Q: A phenylalanine on a helix of the target, a UPF0033 domain-containing protein from Brachyspira, faces this nanobody. What surrounds it?

Target: MPDTIKVDTRGMSCSQASFQAKCAAINNIELNTIIEVLVSGHSSCESVIRGCKKYGYEGTFKHIENEDILVTLTKVK

Starting nanobody: EVQLVESGGRLVRTGGSLRLSCAASGFTSSPPLMGWFRQAPGKEREVVAAIRRSGGVMTHASFVKGRFTISRDNAKNTVYLQMNSLKPEDTAVYYCAAVSFVRGRERELVMYWGQGTQVTVSS

A model of the two together, with the target as the first chain:
Amino acid sequence: MPDTIKVDTRGMSCSQASFQAKCAAINNIELNTIIEVLVSGHSSCESVIRGCKKYGYEGTFKHIENEDILVTLTKVK
Amino acid sequence: EVQLVESGGRLVRTGGSLRLSCAASGFTSSPPLMGWFRQAPGKEREVVAAIRRSGGVMTHASFVKGRFTISRDNAKNTVYLQMNSLKPEDTAVYYCAAVSFVRGRERELVMYWGQGTQVTVSS
Repeated sequence: MPDTIKVDTRGMSCSQASFQAKCAAINNIELNTIIEVLVSGHSSCESVIRGCKKYGYEGTFKHIENEDILVTLTKVK
Repeated sequence: EVQLVESGGRLVRTGGSLRLSCAASGFTSSPPLMGWFRQAPGKEREVVAAIRRSGGVMTHASFVKGRFTISRDNAKNTVYLQMNSLKPEDTAVYYCAAVSFVRGRERELVMYWGQGTQVTVSS
């Protein structure tokens, strides 16, 4: 089963969200790692996906309760 | 339990230098990422610089290019920000931040903040 790393950035700025998500990305470079990032808006969603792409992650997202967004980052090769 | 304590913020003149320190305690292991953010009145808190446990610099904001240097002493769990060529626009509360896993079996990363230290740059 892939490991899942959870990161909750709701209420944070885009730069804070990206900073925390990148930390997860650089510490979990194994191919089977999934990173789940909760964000409060599209700006943070975009920053998280873009910021982690250079570490080999691709992102998808879905809207969840309270207009929050769940970003799912998976290591691709 | 987890604490980040900043120090070193003070009033300095334009062109001056200042070194900020942040001591981390209560972590079960050295945090994988530590860094500095700043927040001027009426603005969002923004990243200044970040450094990995390995000592590799991860981020330097473009507005501080060449003027600030981040470093880290893992034995003391302390991160430093050397600030040179200070400008009035560098006036802000500077916050230490660390990202680490919560102890136990959950694989959840959490960001921790210090209380902040005021840096004021006068003309």

A: That is target Phe19, met by binder Leu33, Phe37, Ala50, Val99 and Met111, numbered sequentially along the chain. The binder's CDR3 loop also runs beside the target strand from Thr4 to Val7. Every structure and outcome here is computed, and none is measured.

Q: Each trial builds on the baseline, the best design so far. What does P32F do to the starting nanobody?

A: It gives a poorer predicted binder. Pro32 in CDR1 rests against target Cys23 and Asn27, and with phenylalanine the model finds no reliable arrangement. The loop may need proline's compactness or rigidity.

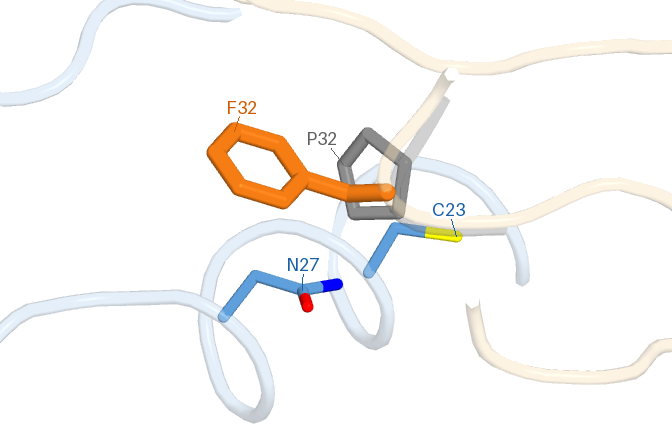
P32F near target Cys23 and Asn27, with the old side chain gray, the new one orange and target residues blue. These views use one predicted model apiece and draw its polar contacts as dashes; the text follows the consensus of the predictions, so the two can differ.

Q: What about L109K?

A: Computed binding goes down. Binder Leu109 nestles among target Ile5, Val7, Cys23 and Ala24, while its backbone hydrogen-bonds to Lys6 and Gln20. The variant's placement is uncertain, but burying a charge in that nonpolar patch is probably costly.

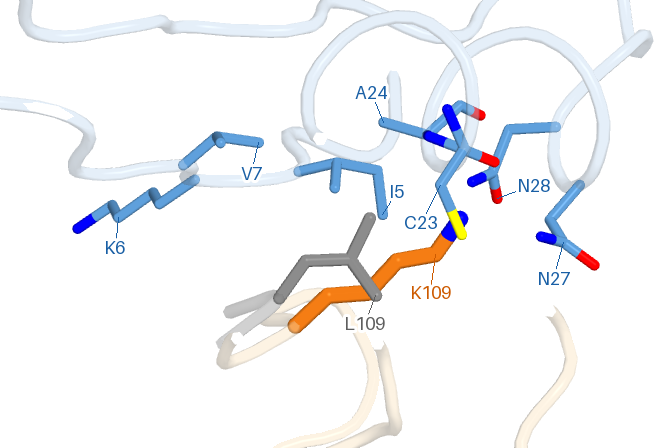
L109K overlaid on the baseline pose, near target Ile5, Val7, Cys23 and Ala24.

Q: And A50T, in CDR2?

A: It underperforms in silico. Binder Ala50 lies against target Phe19. Threonine adds a branch and a hydroxyl that may crowd the ring, though no dependable structure confirms this.

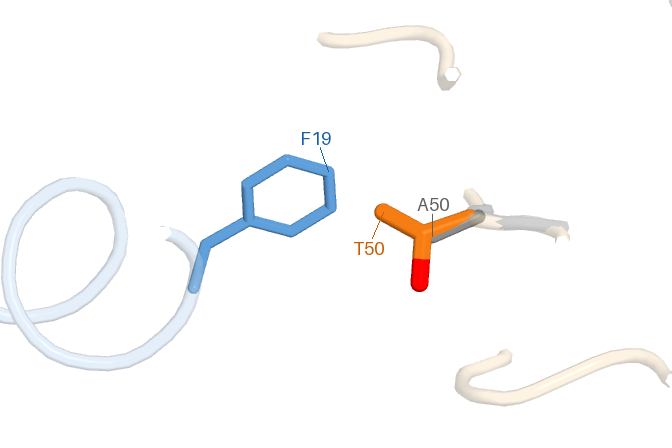
A50T overlaid on the baseline pose, beside target Phe19.

Q: How does E108Y fare?

A: It is less likely to bind, by the model. Binder Glu108 only grazes target Lys6, and the tyrosine variant has no clear placement, so the contacts leave this unexplained.

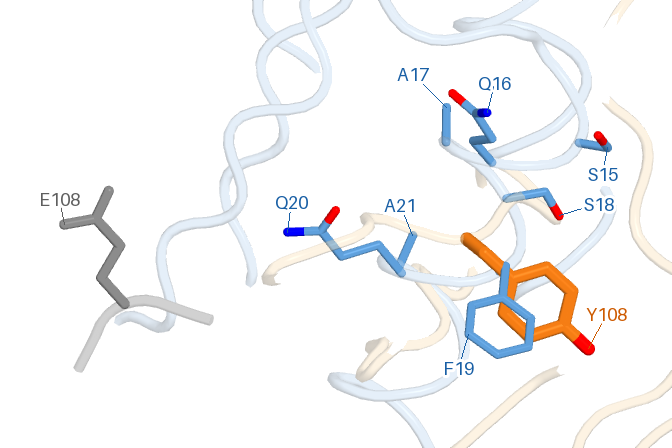
E108Y overlaid on the baseline pose, with target Ser15 through Ala21.

Q: What happens with M34L+G35E+R107K?

A: The set is predicted to destabilize the complex. Binder Met34 and Gly35 just brush target Phe19, while binder Arg107 forms a salt bridge with target Asp3, touches Ile5 and pairs backbones with Lys6. Glutamate may be unwelcome near the ring, or lysine may lack arginine's reach, but the uncertain structure cannot separate these effects.

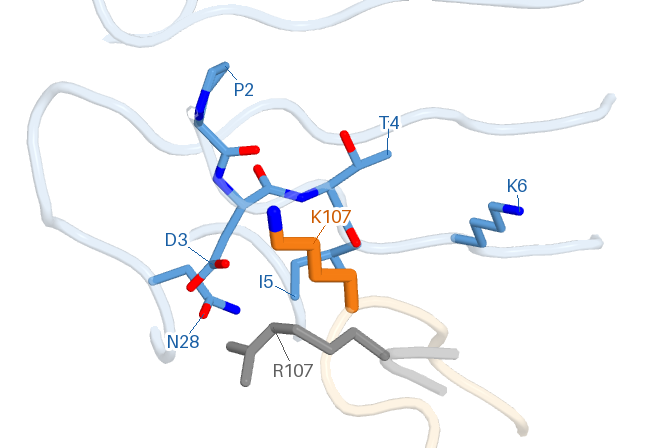
R107K overlaid on the baseline pose, near target Asp3, Ile5 and Lys6.

Q: And A50I+V99T+F101Y?

A: Computed binding falls. In the baseline, Ala50 meets target Phe19, Val99 meets target Phe19, Gln20 and Cys23, and Phe101 meets target Ile5. The variant docks unreliably, perhaps because it adds bulk and hydroxyls at largely nonpolar contacts. No single replacement can be blamed.

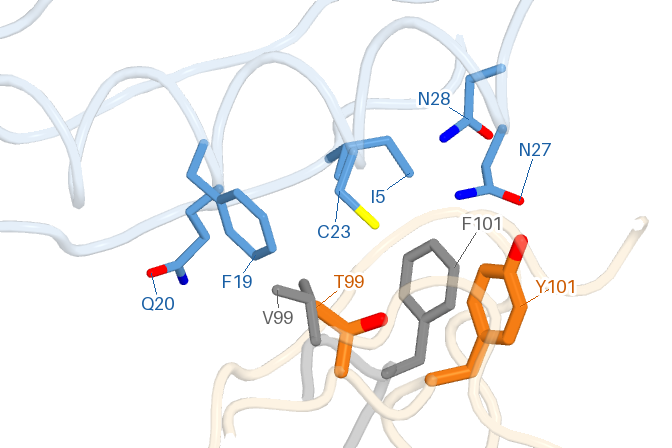
V99T+F101Y overlaid on the baseline pose, near target Ile5, Phe19, Gln20 and Cys23.

Q: What does E106Y do?

A: It makes a better predicted binder and becomes the baseline. Glu106 in CDR3 has no consistent partner, whereas tyrosine lies against target Thr4 and Lys6, plausibly covering their nonpolar portions with its ring. Elsewhere, binder Met58 gains target Phe19 and Cys23, and binder Phe101 gains target Ala24. Binder Pro32, Phe37 and Val99 lose touch with target Cys23, Gln16 and Phe19, respectively.

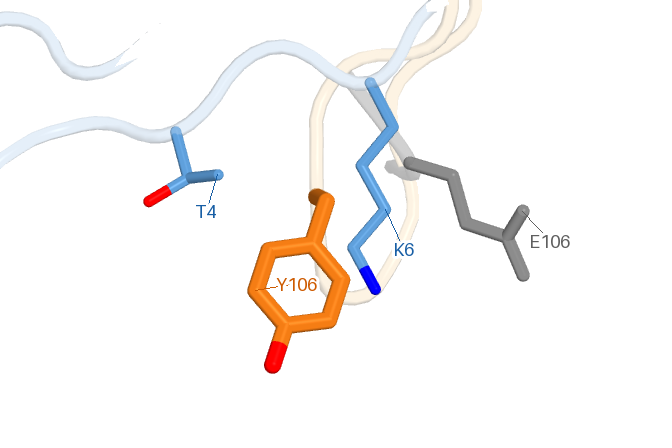
E106Y beside target Thr4 and Lys6.

Q: With Tyr106 in place, what about R52L?

A: Predicted binding is about level, so the baseline keeps Arg52. The arginine skims target Ile26, and leucine makes fuller contact there, apparently too little to matter alone.

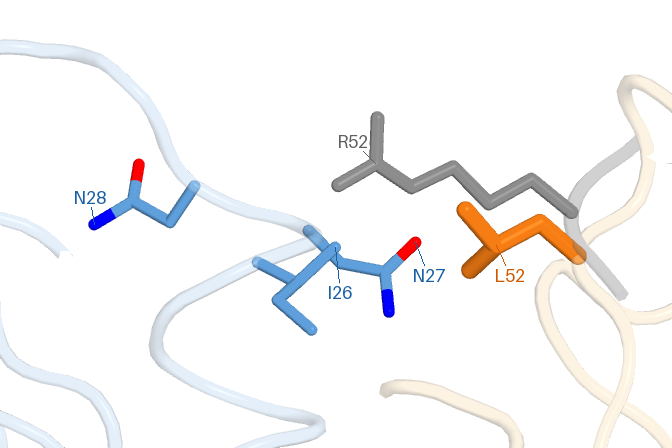
R52L near target Ile26, Asn27 and Asn28.

Q: How about L33F+R107V+L109R?

A: It is far less likely to bind, by the model, and has no trustworthy pose. Baseline Leu33 touches target Phe19 and Cys23. Valine cannot keep Arg107's salt bridge to target Asp3, and arginine at 109 brings charge toward target Val7 and Ala24. That echoes L109K, although this trial isolates none of the three.

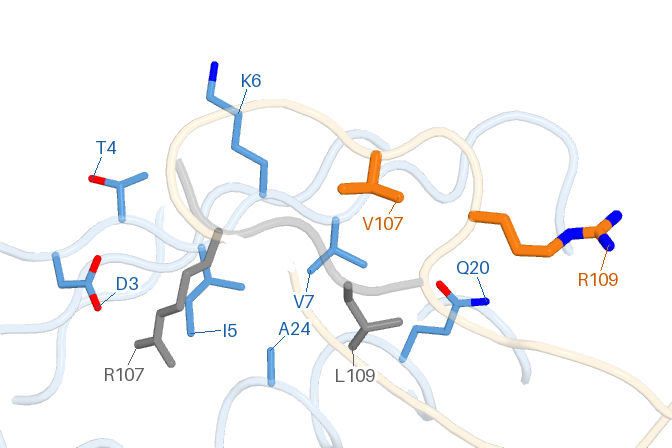
R107V+L109R overlaid on the baseline pose, near target Asp3, Ile5, Val7 and Ala24.

Q: And F101V+Y106P+E108D?

A: Computed binding drops sharply. Binder Phe101 spans target Ile5, Ala24 and Asn27, binder Tyr106 covers target Thr4 and Lys6, and binder Glu108 hardly reaches that lysine. The variant cannot be placed with confidence. All three side chains shrink and proline restricts the backbone, so lost packing and a distorted CDR3 are both plausible.

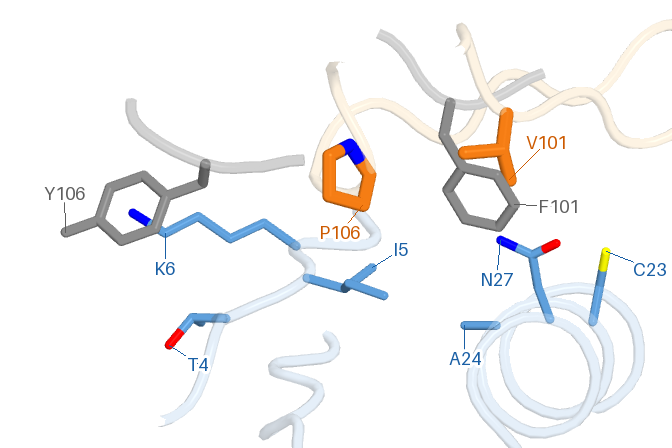
F101V+Y106P near target Thr4, Ile5, Lys6, Ala24 and Asn27.

Q: What does Y106D do alone?

A: It underperforms the baseline in silico. Aspartate forms a salt bridge with target Lys6, but the tyrosine's packing goes, as does a backbone hydrogen bond between binder Arg107 and target Thr4. An aromatic surface seems worth more here than a charge pair.

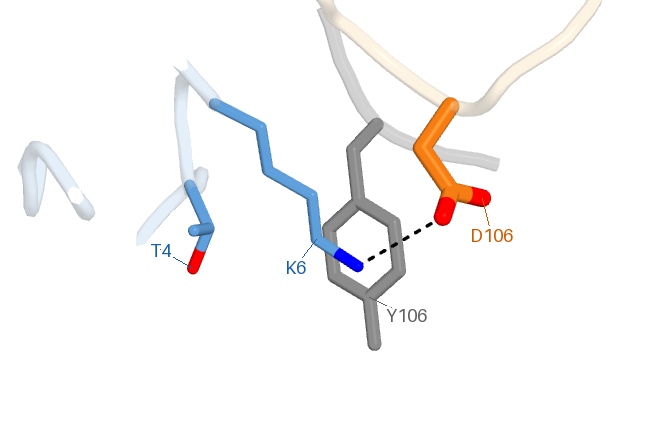
Y106D beside target Thr4 and Lys6.

Q: What about R52F+M58V+R107Y?

A: This is a much poorer predicted binder, with no settled pose. Binder Arg52 contributes little contact, but Met58 stretches across target Phe19, Lys22, Cys23 and Ile26, and binder Arg107 pairs with target Asp3. Valine's shorter reach and tyrosine's lack of charge could each contribute.

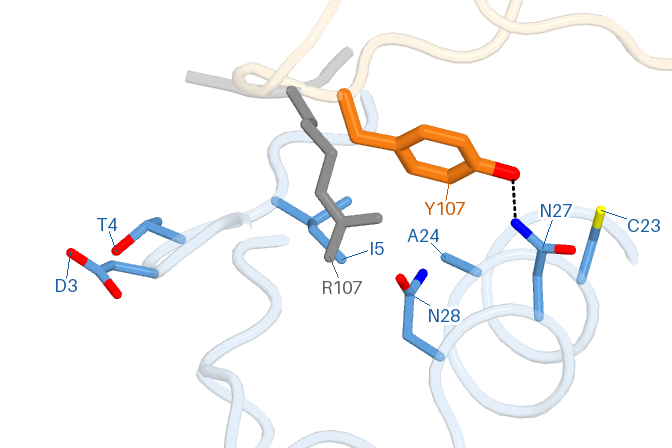
R107Y near target Asp3, Thr4, Ile5 and Asn28.

Q: And L33F+A50Y+R52L?

A: The combination is predicted to stabilize the complex, and all three replacements enter the baseline. Where Leu33 meets target Phe19 and Cys23, Phe33 meets target Cys23, Ile26 and Asn27. Binder Tyr50 keeps contact with target Phe19, and binder Leu52 leans on target Ile26. Binder Val99 regains Phe19, while Met58 loses it, and both Met58 and Leu109 lose target Cys23. This trial alone cannot assign the credit.

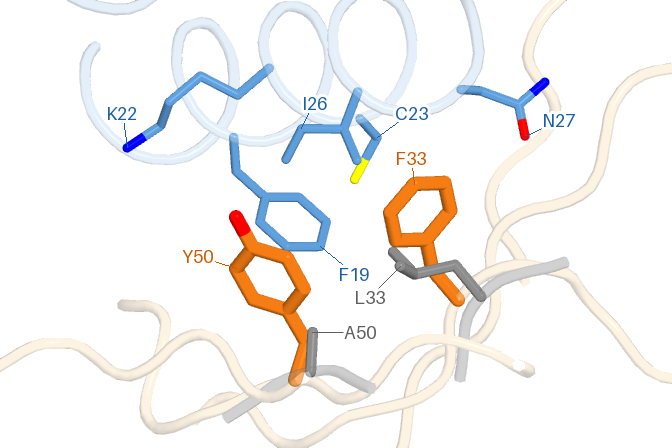
L33F+A50Y near target Phe19, Lys22, Cys23, Ile26 and Asn27.

Q: How does M111Q fare?

A: It badly underperforms in silico. Binder Met111 sits against target Phe19 and Gln20. Glutamine is similar in length but polar, so it probably suits the ring less well, though the variant's placement is unresolved.

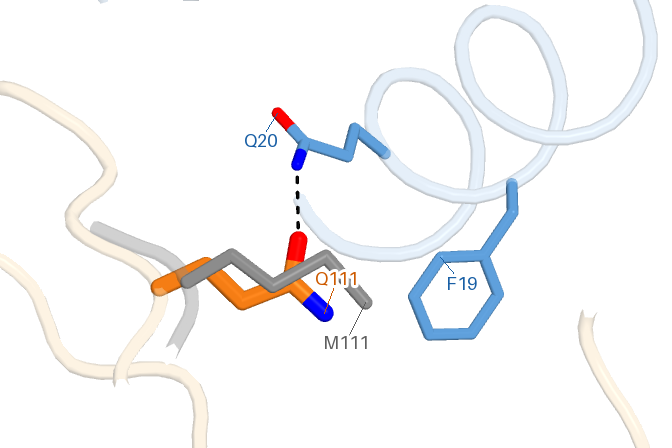
M111Q beside target Phe19 and Gln20.

Q: What about Y50A, which restores the alanine?

A: Computed binding goes up, making this the baseline. Alanine still touches target Phe19, and binder Met58 picks up target Phe19, Lys22 and Cys23. A small residue at 50 seems to leave room for the methionine, which also fits the threonine and isoleucine results. The earlier gain therefore probably comes from Phe33, perhaps helped by Leu52.

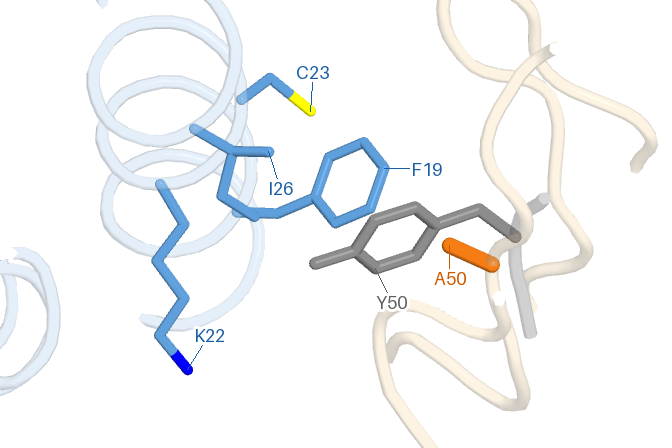
Y50A near target Phe19, Lys22, Cys23 and Ile26.

Q: And E108D by itself?

A: It is predicted to destabilize the complex greatly. Unlike the marginal Glu108, Asp108 touches target Ile5 and hydrogen-bonds to the backbone of Lys6. However, binder Phe101 and Arg107 both lose target Ile5, and Arg107 loses its salt bridge to target Asp3. The shorter side chain may rearrange the loop at its neighbors' expense.

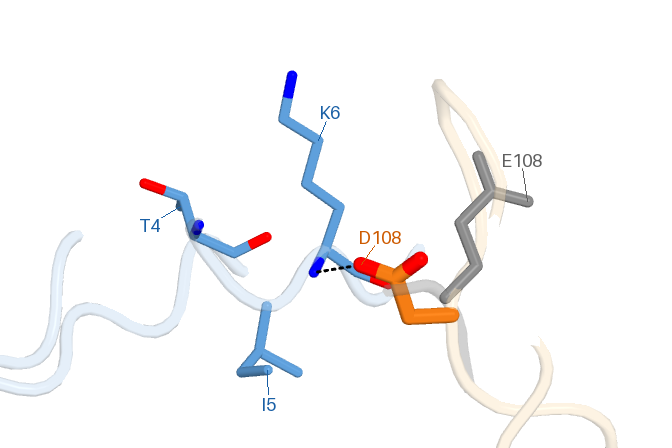
E108D beside target Thr4, Ile5 and Lys6.

Q: Which variant ranks highest overall?

A: The one carrying L33F+R52L+E106Y, a far better predicted binder than the start, with a confidently modelled interface.

Its sequence: EVQLVESGGRLVRTGGSLRLSCAASGFTSSPPFMGWFRQAPGKEREVVAAILRSGGVMTHASFVKGRFTISRDNAKNTVYLQMNSLKPEDTAVYYCAAVSFVRGRYRELVMYWGQGTQVTVSS

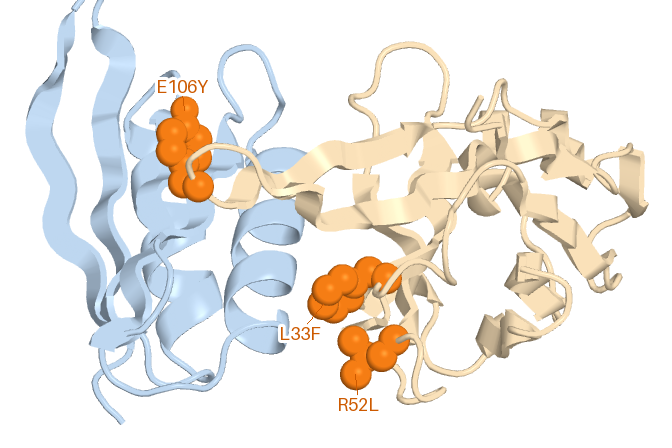
The whole final complex, with the target pale blue, the binder pale orange and side chains that differ from the start as orange spheres.

Q: So what does this target want from a binder?

A: The predictions favor a nonpolar surround for target Phe19, supplied by binder Phe37, Val47, a small Ala50, and the long, flexible Met58 and Met111. Further along the helix, they favor binder Phe33 over target Cys23, Ile26 and Asn27, with proline kept at binder position 32.

Along the target strand, they favor a CDR3 that pairs backbones with target Lys6 through Arg107 and Leu109. That loop does best with an aromatic ring at 106, arginine at 107 to meet target Asp3, and hydrophobic side chains at 99, 101 and 109, although 99, 101 and 107 are varied only in combinations.

They disfavor charge at binder position 109, polarity at 111, bulk at 50, and tyrosine or aspartate in place of Glu108, even though that glutamate scarcely meets the target.